# Mutating an antibody Fv against the chi subunit of DNA polymerase III

The target was the chi subunit of DNA polymerase III, the enzyme that replicates bacterial chromosomes. Its binding site combined helical surfaces with a largely hydrophobic loop.

Target sequence: MTEINFHHGAADPLAHACRLLTKAYQRGARVAVTASSSERLAQLDVMLWTYDPLAFVPHARLRAGAAPAERLAPTPIWLLDRAADAPHHEVLVNLGPEVPAGFESFERLFEIVGKDDEERRAGRQRWRYFESRGYEIRPHEVRG

Starting antibody: VH: QITLKESGPTLVKPTQTLTLTCTFSGFSLSTDRVILSWIRQPPGKALEWLASILEEDFNSYNPSLKSRLTVTKDTSKNQVVLTMTNMDPVDTATYYCARFGRGGDVYWGQGTLVTVSS VL: DIQMTQSPSSLSTSVGDRVTITCRASQDNGARAAWYQQKPGKAPKLLIYDDSKLQSGVASRFSGSGSGTDFTFTISSLQPEDVATYFCQQFYPGLQTFGQGTKLEIK

Predicted structure:
Amino acid sequence: MTEINFHHGAADPLAHACRLLTKAYQRGARVAVTASSSERLAQLDVMLWTYDPLAFVPHARLRAGAAPAERLAPTPIWLLDRAADAPHHEVLVNLGPEVPAGFESFERLFEIVGKDDEERRAGRQRWRYFESRGYEIRPHEVRG
Amino acid sequence: QITLKESGPTLVKPTQTLTLTCTFSGFSLSTDRVILSWIRQPPGKALEWLASILEEDFNSYNPSLKSRLTVTKDTSKNQVVLTMTNMDPVDTATYYCARFGRGGDVYWGQGTLVTVSS
Amino acid sequence: DIQMTQSPSSLSTSVGDRVTITCRASQDNGARAAWYQQKPGKAPKLLIYDDSKLQSGVASRFSGSGSGTDFTFTISSLQPEDVATYFCQQFYPGLQTFGQGTKLEIK
């Protein structure tokens, strides 16, 4: 049963995701990322390479319905239009407002929720979804 | 070959605005994944980051100095300009322009000493 | 915000000695460390990046390590030309932070 981690109160959800992804990479984790839009994932791409410009946090983008190139198979972090297209199923990070379809195939899910009213509403809906289905939710209040 | 050079006044009076120019060659801020930054060092003291250009229209500033700093670019001249308002004698420092790139691809200008004195 | 606390602030030791300098970040943001050498009147020179990667053209007596919030820079056998100030650096998206520096001298 997927472990649900709920990171709420983020002042900047993309910055929080960047920190989380960088730490996950350093621990050898394989991570898929979903968001509300392709444009949001493009912003995350810029933030990831500027997080440590001297080194590289390896990541790749996969558009809906595309297959990963074989040469990219070792890539640890994937920015995805759809969670179902993930080449790895260790960790899913969701920045989008809805429960990501296909999350059940992942060992762990991280839900990131910002501070604004719209994000809080969507976050409460996702929380209730997991709670109603018997998931144990691990909350974490994001500082800053 | 990648080069960076700082230019501008070496002496300013208290309350004046400092304008420094970094002239660079051998790379592009729009196509290369690099950060171009202003960093200062008071004589005998630690380095202090001031500001960076991350992408074409995306800048960042040291939060403690943000109200005094502006970074702009002129792509036709391969220049990045730092403006720092309300200069004070404690702002006396060597000012560096630096480029930070992937794989440890780091370049510093030679620095320019700016003295703030009446 | 991230602060780097570097120690010691100064160090005086003998040629051939092992030198160790540390930096501690105020929080673990997953960021890696870079290490610079600076001689008087000169721009900083990158020695180590990504915690432990040796920059091209840098002597193998220099090394780095670290994880979490604790980062270490080592000179395995001090040489006369290593007299300089050394400092660490980290990036954070849109920001940078430098250690206070360690002035290294030979007795």

On the target, the helices contributed residues including Ala15, Cys18, Arg19, Asp45, Trp49 and Tyr51, and the loop contributed Asp52 through Phe56. Antibody residues are labelled heavy or light and numbered sequentially along each chain. All structures and binding outcomes here were computed rather than measured. Each mutant was compared with the parent sequence, the best design up to that point.

## 1. Light Phe91Val

Light Phe91, in CDR-L3, rested against target Pro53 and Leu54. With valine in its place, the antibody was predicted to bind more loosely, and the parent sequence was kept. No reliable pose emerged, but valine was probably too short to replace the ring.

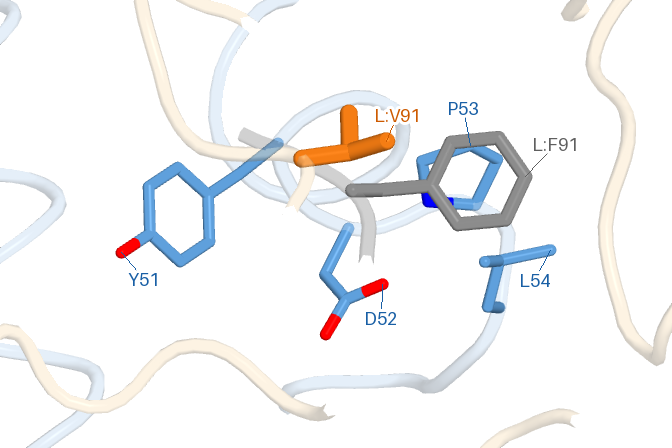
Light Phe91Val near target Pro53 and Leu54, with the old side chain gray, the new one orange and target residues blue. Dashes in these pictures mark polar contacts in a single prediction; a bond that most other predictions lack is treated as absent in the text.

## 2. Light Arg32Lys

Light Arg32, in CDR-L1, only grazed target Gln26 and Asp52. Lysine was expected to leave binding about the same and was not adopted. Its placement was uncertain, though a marginal contact could plausibly tolerate another positive side chain.

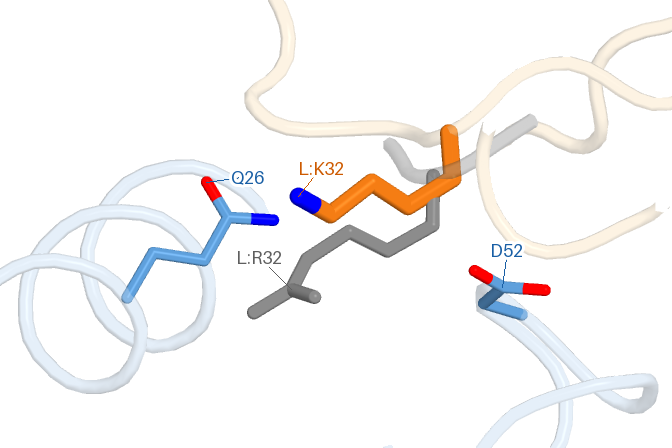
Light Arg32Lys near target Gln26 and Asp52.

## 3. Light Phe91Leu

Leucine replaced the light Phe91 ring lying against target Pro53 and Leu54. The predicted effect was a reduction in binding, so phenylalanine stayed. This mutant could not be placed reliably. Together with valine, it suggested that hydrophobicity alone was insufficient and the ring's size or flatness mattered.

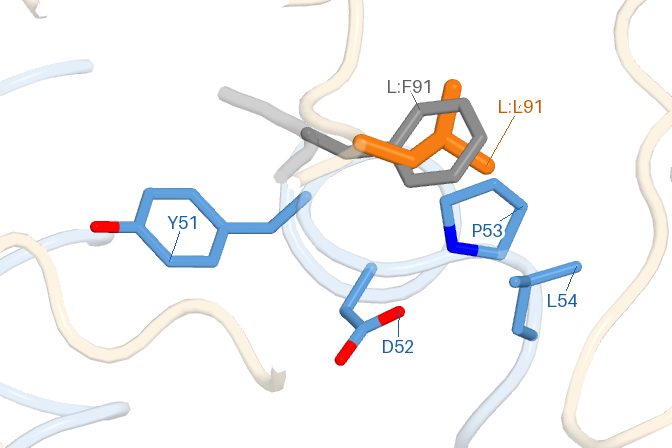
Light Phe91Leu laid onto the parent's pose, beside target Tyr51 through Leu54.

## 4. Light Ala34Ile and Asp50Tyr

Light Ala34, in CDR-L1, brushed target Leu54. Light Asp50, in CDR-L2, touched target Ala55 and lay near the like-charged target Asp52. The pair seemed to hurt modelled binding and was dropped. No dependable structure resulted, but added bulk may have outweighed any relief of charge repulsion.

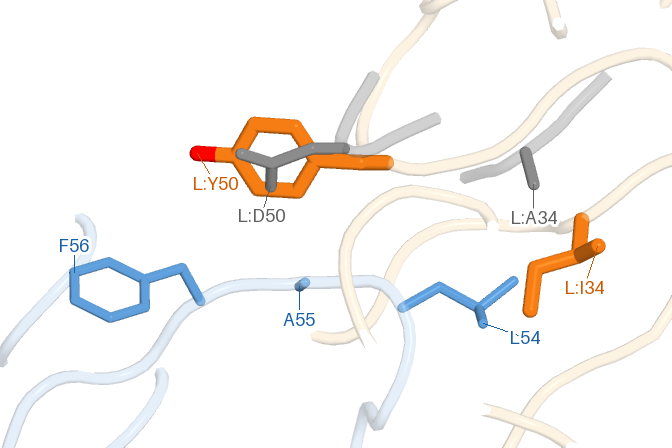
Light Ala34Ile and Asp50Tyr near target Leu54, Ala55 and Phe56.

## 5. Heavy Leu54Val

Heavy Leu54, in CDR-H2, scarcely reached target Trp49. According to the model, valine increased binding, and this mutant became the parent sequence. Heavy Val54 settled against target Trp49, while heavy Glu56 gained contact with target Val46. The shorter side chain probably let the CDR fit more closely.

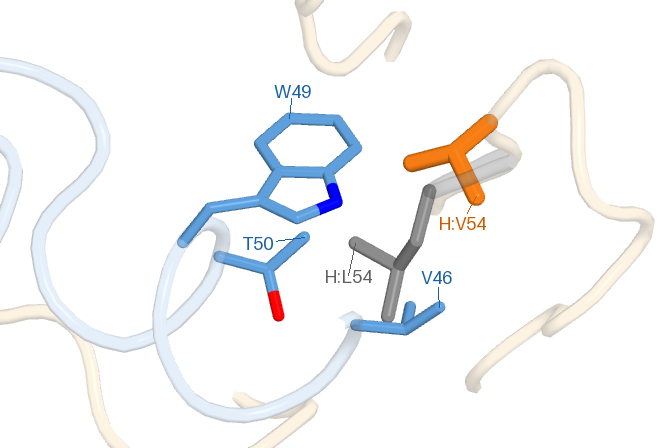
Heavy Leu54Val near target Val46, Trp49 and Thr50, with the old antibody laid onto the new pose.

## 6. Heavy Glu56Val, light Phe91Tyr and light Tyr92Lys

Heavy Glu56 met target Val46, light Phe91 covered target Pro53 and Leu54, and light Tyr92 skimmed target Tyr51. Once all three were changed, predicted binding was far looser, and the mutant was discarded. Burial of a hydroxyl at light position 91 was one possible cost, but no trustworthy pose was available and no mutation was isolated.

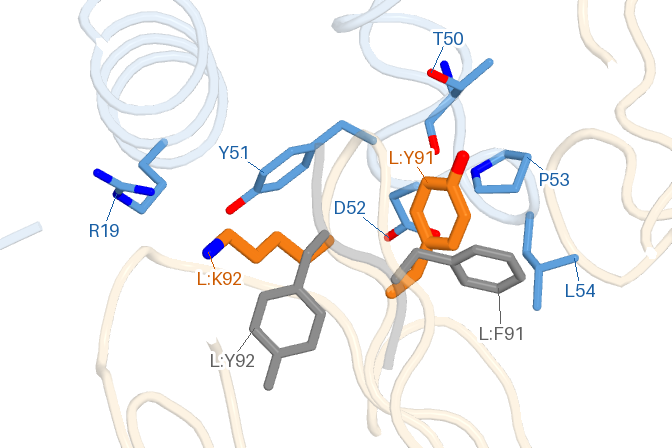
Light Phe91Tyr and Tyr92Lys laid onto the parent's pose, near target Tyr51, Pro53 and Leu54.

## 7. Heavy Arg102Gln and light Gly30Ala

Heavy Arg102, in CDR-H3, touched target Phe56 and shared a backbone hydrogen bond with target Pro53. Light Gly30 made a backbone hydrogen bond to target Gln26. The mutations were expected to leave binding essentially unchanged and were not retained. Those interactions survived, suggesting that the arginine's charge was dispensable. Light Ala30 also reached target Arg19, Thr22 and Lys23, without evident net benefit.

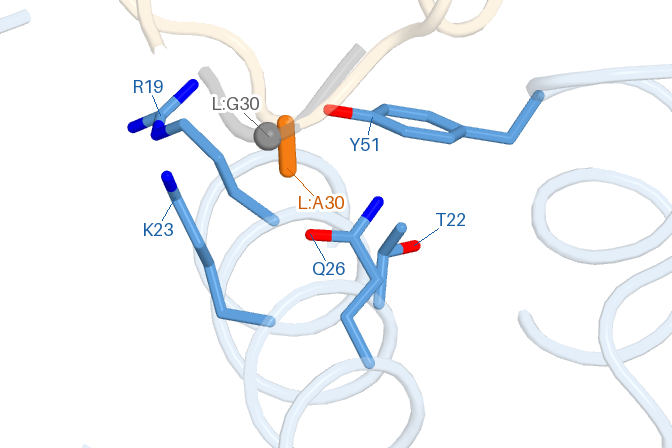
Light Gly30Ala near target Arg19, Thr22, Lys23 and Gln26.

## 8. Heavy Arg102Tyr, heavy Gly103Met and light Asn29Leu

The three original residues made backbone hydrogen bonds with target Pro53, Leu54 and Tyr51, respectively. Against the parent sequence, the computed effect was a reduction in binding, and none was kept. The pose was uncertain, but the new side chains may have disturbed the loop shapes supporting those bonds.

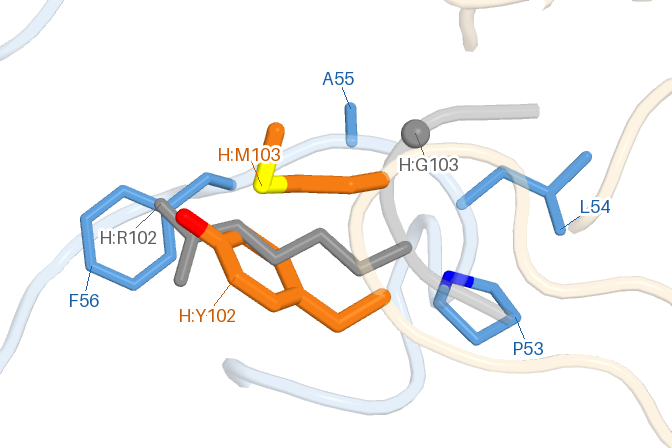
Heavy Arg102Tyr and Gly103Met beside target Pro53 through Phe56.

## 9. Heavy Gly104Leu and light Ala31Phe

Heavy Gly104 bonded backbone to backbone with target Leu54, and light Ala31 lightly touched target Tyr51. These mutations appeared to hurt predicted binding severely and were rejected. Although no reliable complex was obtained, crowding seemed plausible, since both small residues had become large.

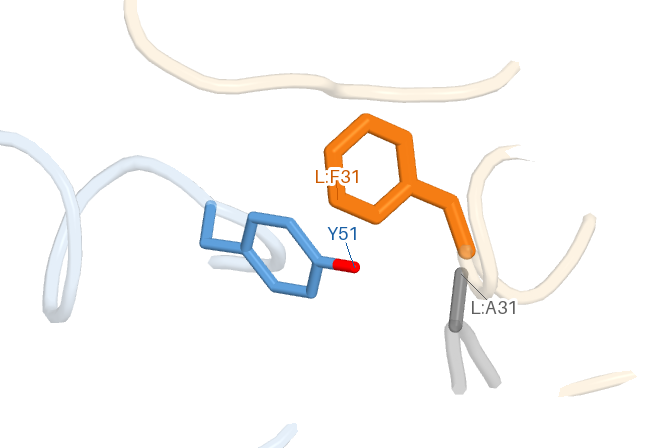
Light Ala31Phe near target Tyr51.

## 10. Heavy Ile35Thr and light Tyr49Asp

Heavy Ile35, in CDR-H1, contacted target Trp49, Thr50 and Pro53, while light Tyr49, in the framework, lay against target Leu54. In the model, the pair greatly decreased binding, so the parent sequence stood. The new contacts were unresolved, but smaller, more polar residues probably suited this hydrophobic surface poorly.

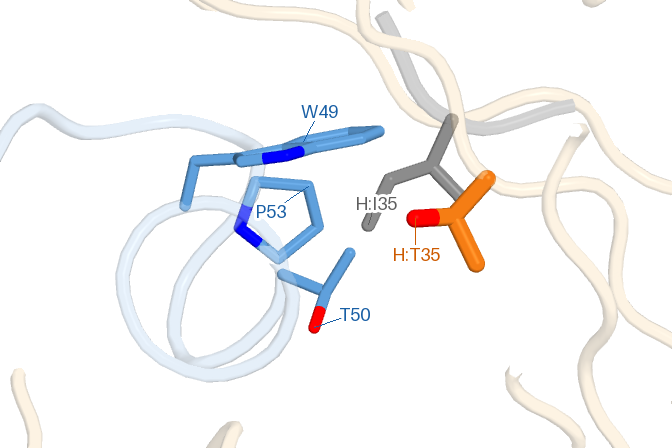
Heavy Ile35Thr near target Trp49, Thr50 and Pro53.

## 11. Heavy Asp105Ser, light Ala31Thr and light Pro93Phe

Heavy Asp105 had no persistent target contact, light Ala31 grazed target Tyr51, and light Pro93, in CDR-L3, touched target Cys18 and Tyr51. With these mutations, the antibody was predicted to bind far more tightly and became the parent sequence.

Light Phe93 nestled among target Ala15, Cys18, Met47 and Tyr51, and its backbone hydrogen-bonded with those of target Thr50 and Tyr51. Light Thr31 met target Tyr51 and Asp52, and light Asp28 switched its salt bridge from target Lys23 to Arg19. The ring probably filled a hydrophobic recess, although its contribution was not isolated.

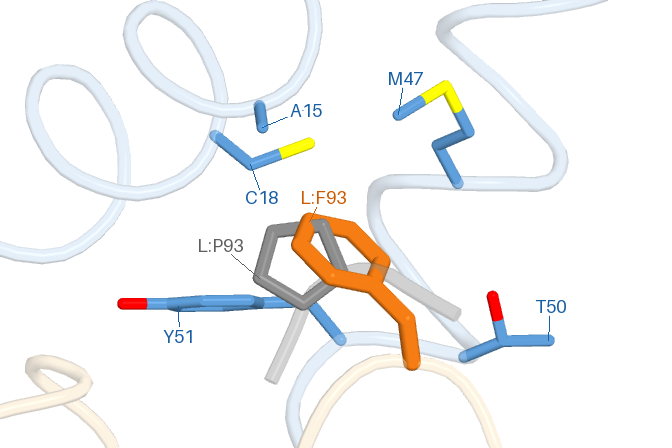
Light Pro93Phe among target Ala15, Cys18, Met47, Thr50 and Tyr51.

## 12. Heavy Glu55Gln and light Leu95Arg

Heavy Glu55, in CDR-H2, leaned on target Trp49, whereas light Leu95 made no lasting target contact. The pair was expected to improve binding and was carried forward. Neither new residue engaged the target steadily, so direct contacts did not explain the gain. CDR-H2 may have shifted, because heavy Glu56 regained a lost contact with target Val46 and heavy Phe58 reached target Thr50.

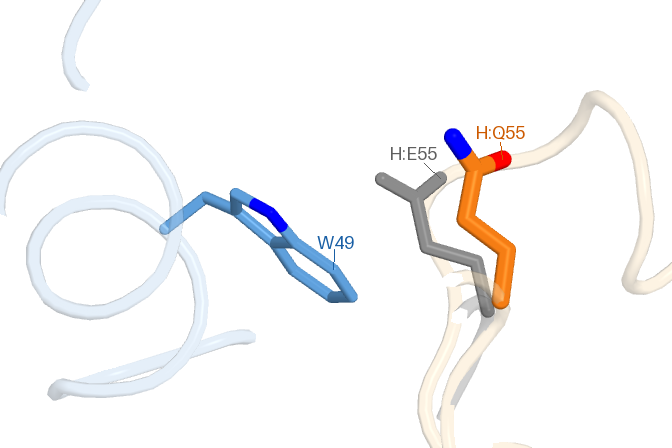
Heavy Glu55Gln near target Trp49.

## 13. Heavy Arg33Tyr and light Phe93Pro

Heavy Arg33, in CDR-H1, formed a salt bridge with target Asp45 and touched target Trp49. Light Phe93 occupied the patch around target Met47. The predicted effect was a large reduction in binding, and both mutations were dropped. Tyrosine kept the tryptophan contact but lost the salt bridge. Proline, which lacks an amide hydrogen, lost the backbone bonds and contact with target Cys18 and Met47. Either change could have been costly.

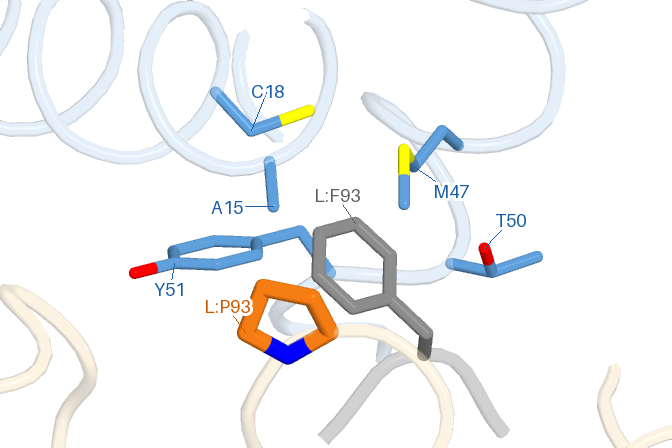
Light Phe93Pro near target Ala15, Cys18, Met47 and Tyr51.

## 14. Heavy Ile35Ser, heavy Gly103Met and light Asp28Tyr

Heavy Ile35 spanned target Trp49, Thr50 and Pro53, heavy Gly103 bonded to target Leu54, and light Asp28 paired with target Arg19. The combination seemed to hurt computed binding and was set aside. Serine reached only target Pro53, and tyrosine gave up the salt bridge. Methionine preserved its backbone bond and touched target Phe56, making the other two mutations the likelier causes.

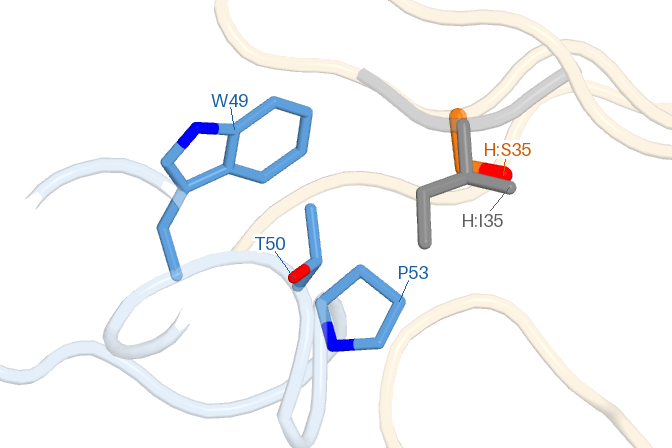
Heavy Ile35Ser near target Trp49, Thr50 and Pro53.

## 15. Heavy Gly101Val, heavy Arg102Met and light Phe93Leu

Heavy Gly101 skimmed target Pro53 and Leu54, heavy Arg102 engaged target Pro53 and Phe56, and light Phe93 covered the target's Met47 patch. According to the model, the mutations sharply decreased binding, and the parent sequence was retained. Both heavy positions kept their contacts, but light Leu93 touched only target Ala15 and Tyr51 and lacked the backbone bonds. This pointed to the missing ring, without excluding strain in CDR-H3.

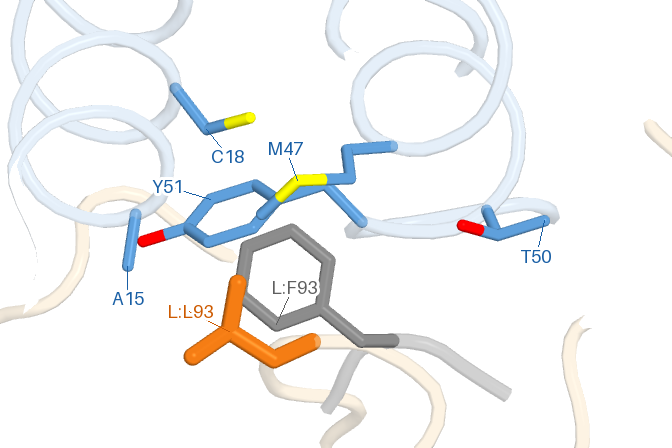
Light Phe93Leu near target Ala15, Cys18, Met47 and Tyr51.

## The final design and what the target favored

Mutant 12 was the best design, with predicted binding far better than at the start. It carried heavy Leu54Val, Glu55Gln and Asp105Ser, and light Ala31Thr, Pro93Phe and Leu95Arg.

Final antibody: VH: QITLKESGPTLVKPTQTLTLTCTFSGFSLSTDRVILSWIRQPPGKALEWLASIVQEDFNSYNPSLKSRLTVTKDTSKNQVVLTMTNMDPVDTATYYCARFGRGGSVYWGQGTLVTVSS VL: DIQMTQSPSSLSTSVGDRVTITCRASQDNGTRAAWYQQKPGKAPKLLIYDDSKLQSGVASRFSGSGSGTDFTFTISSLQPEDVATYFCQQFYFGRQTFGQGTKLEIK

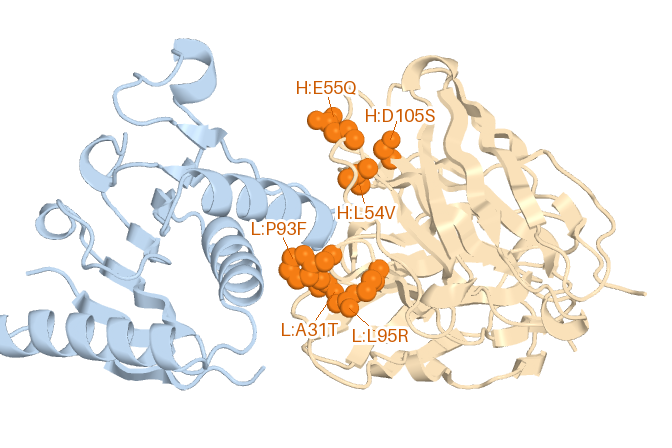
The final complex, with the target pale blue, the antibody pale orange and the mutated side chains as orange spheres.

The predictions favored two light-chain phenylalanines: Phe91 against target Pro53 and Leu54, and Phe93 among target Ala15, Cys18, Met47 and Tyr51. Around target Trp49 they favored branched hydrophobic side chains, heavy Ile35 and Val54. Complementary charges flanked this core, with heavy Arg33 facing target Asp45 and light Asp28 facing target Arg19. Heavy positions 102 and 103 held the target loop through backbone bonds that several side chains could support.

The predictions disfavored aliphatic replacements for either ring, polar substitutions at heavy 35, removal of the salt bridges, and added bulk at heavy 104 or light 34. Among these preferences, only those at light 91 and heavy 54 rested on single mutations; the others were inferred from combinations.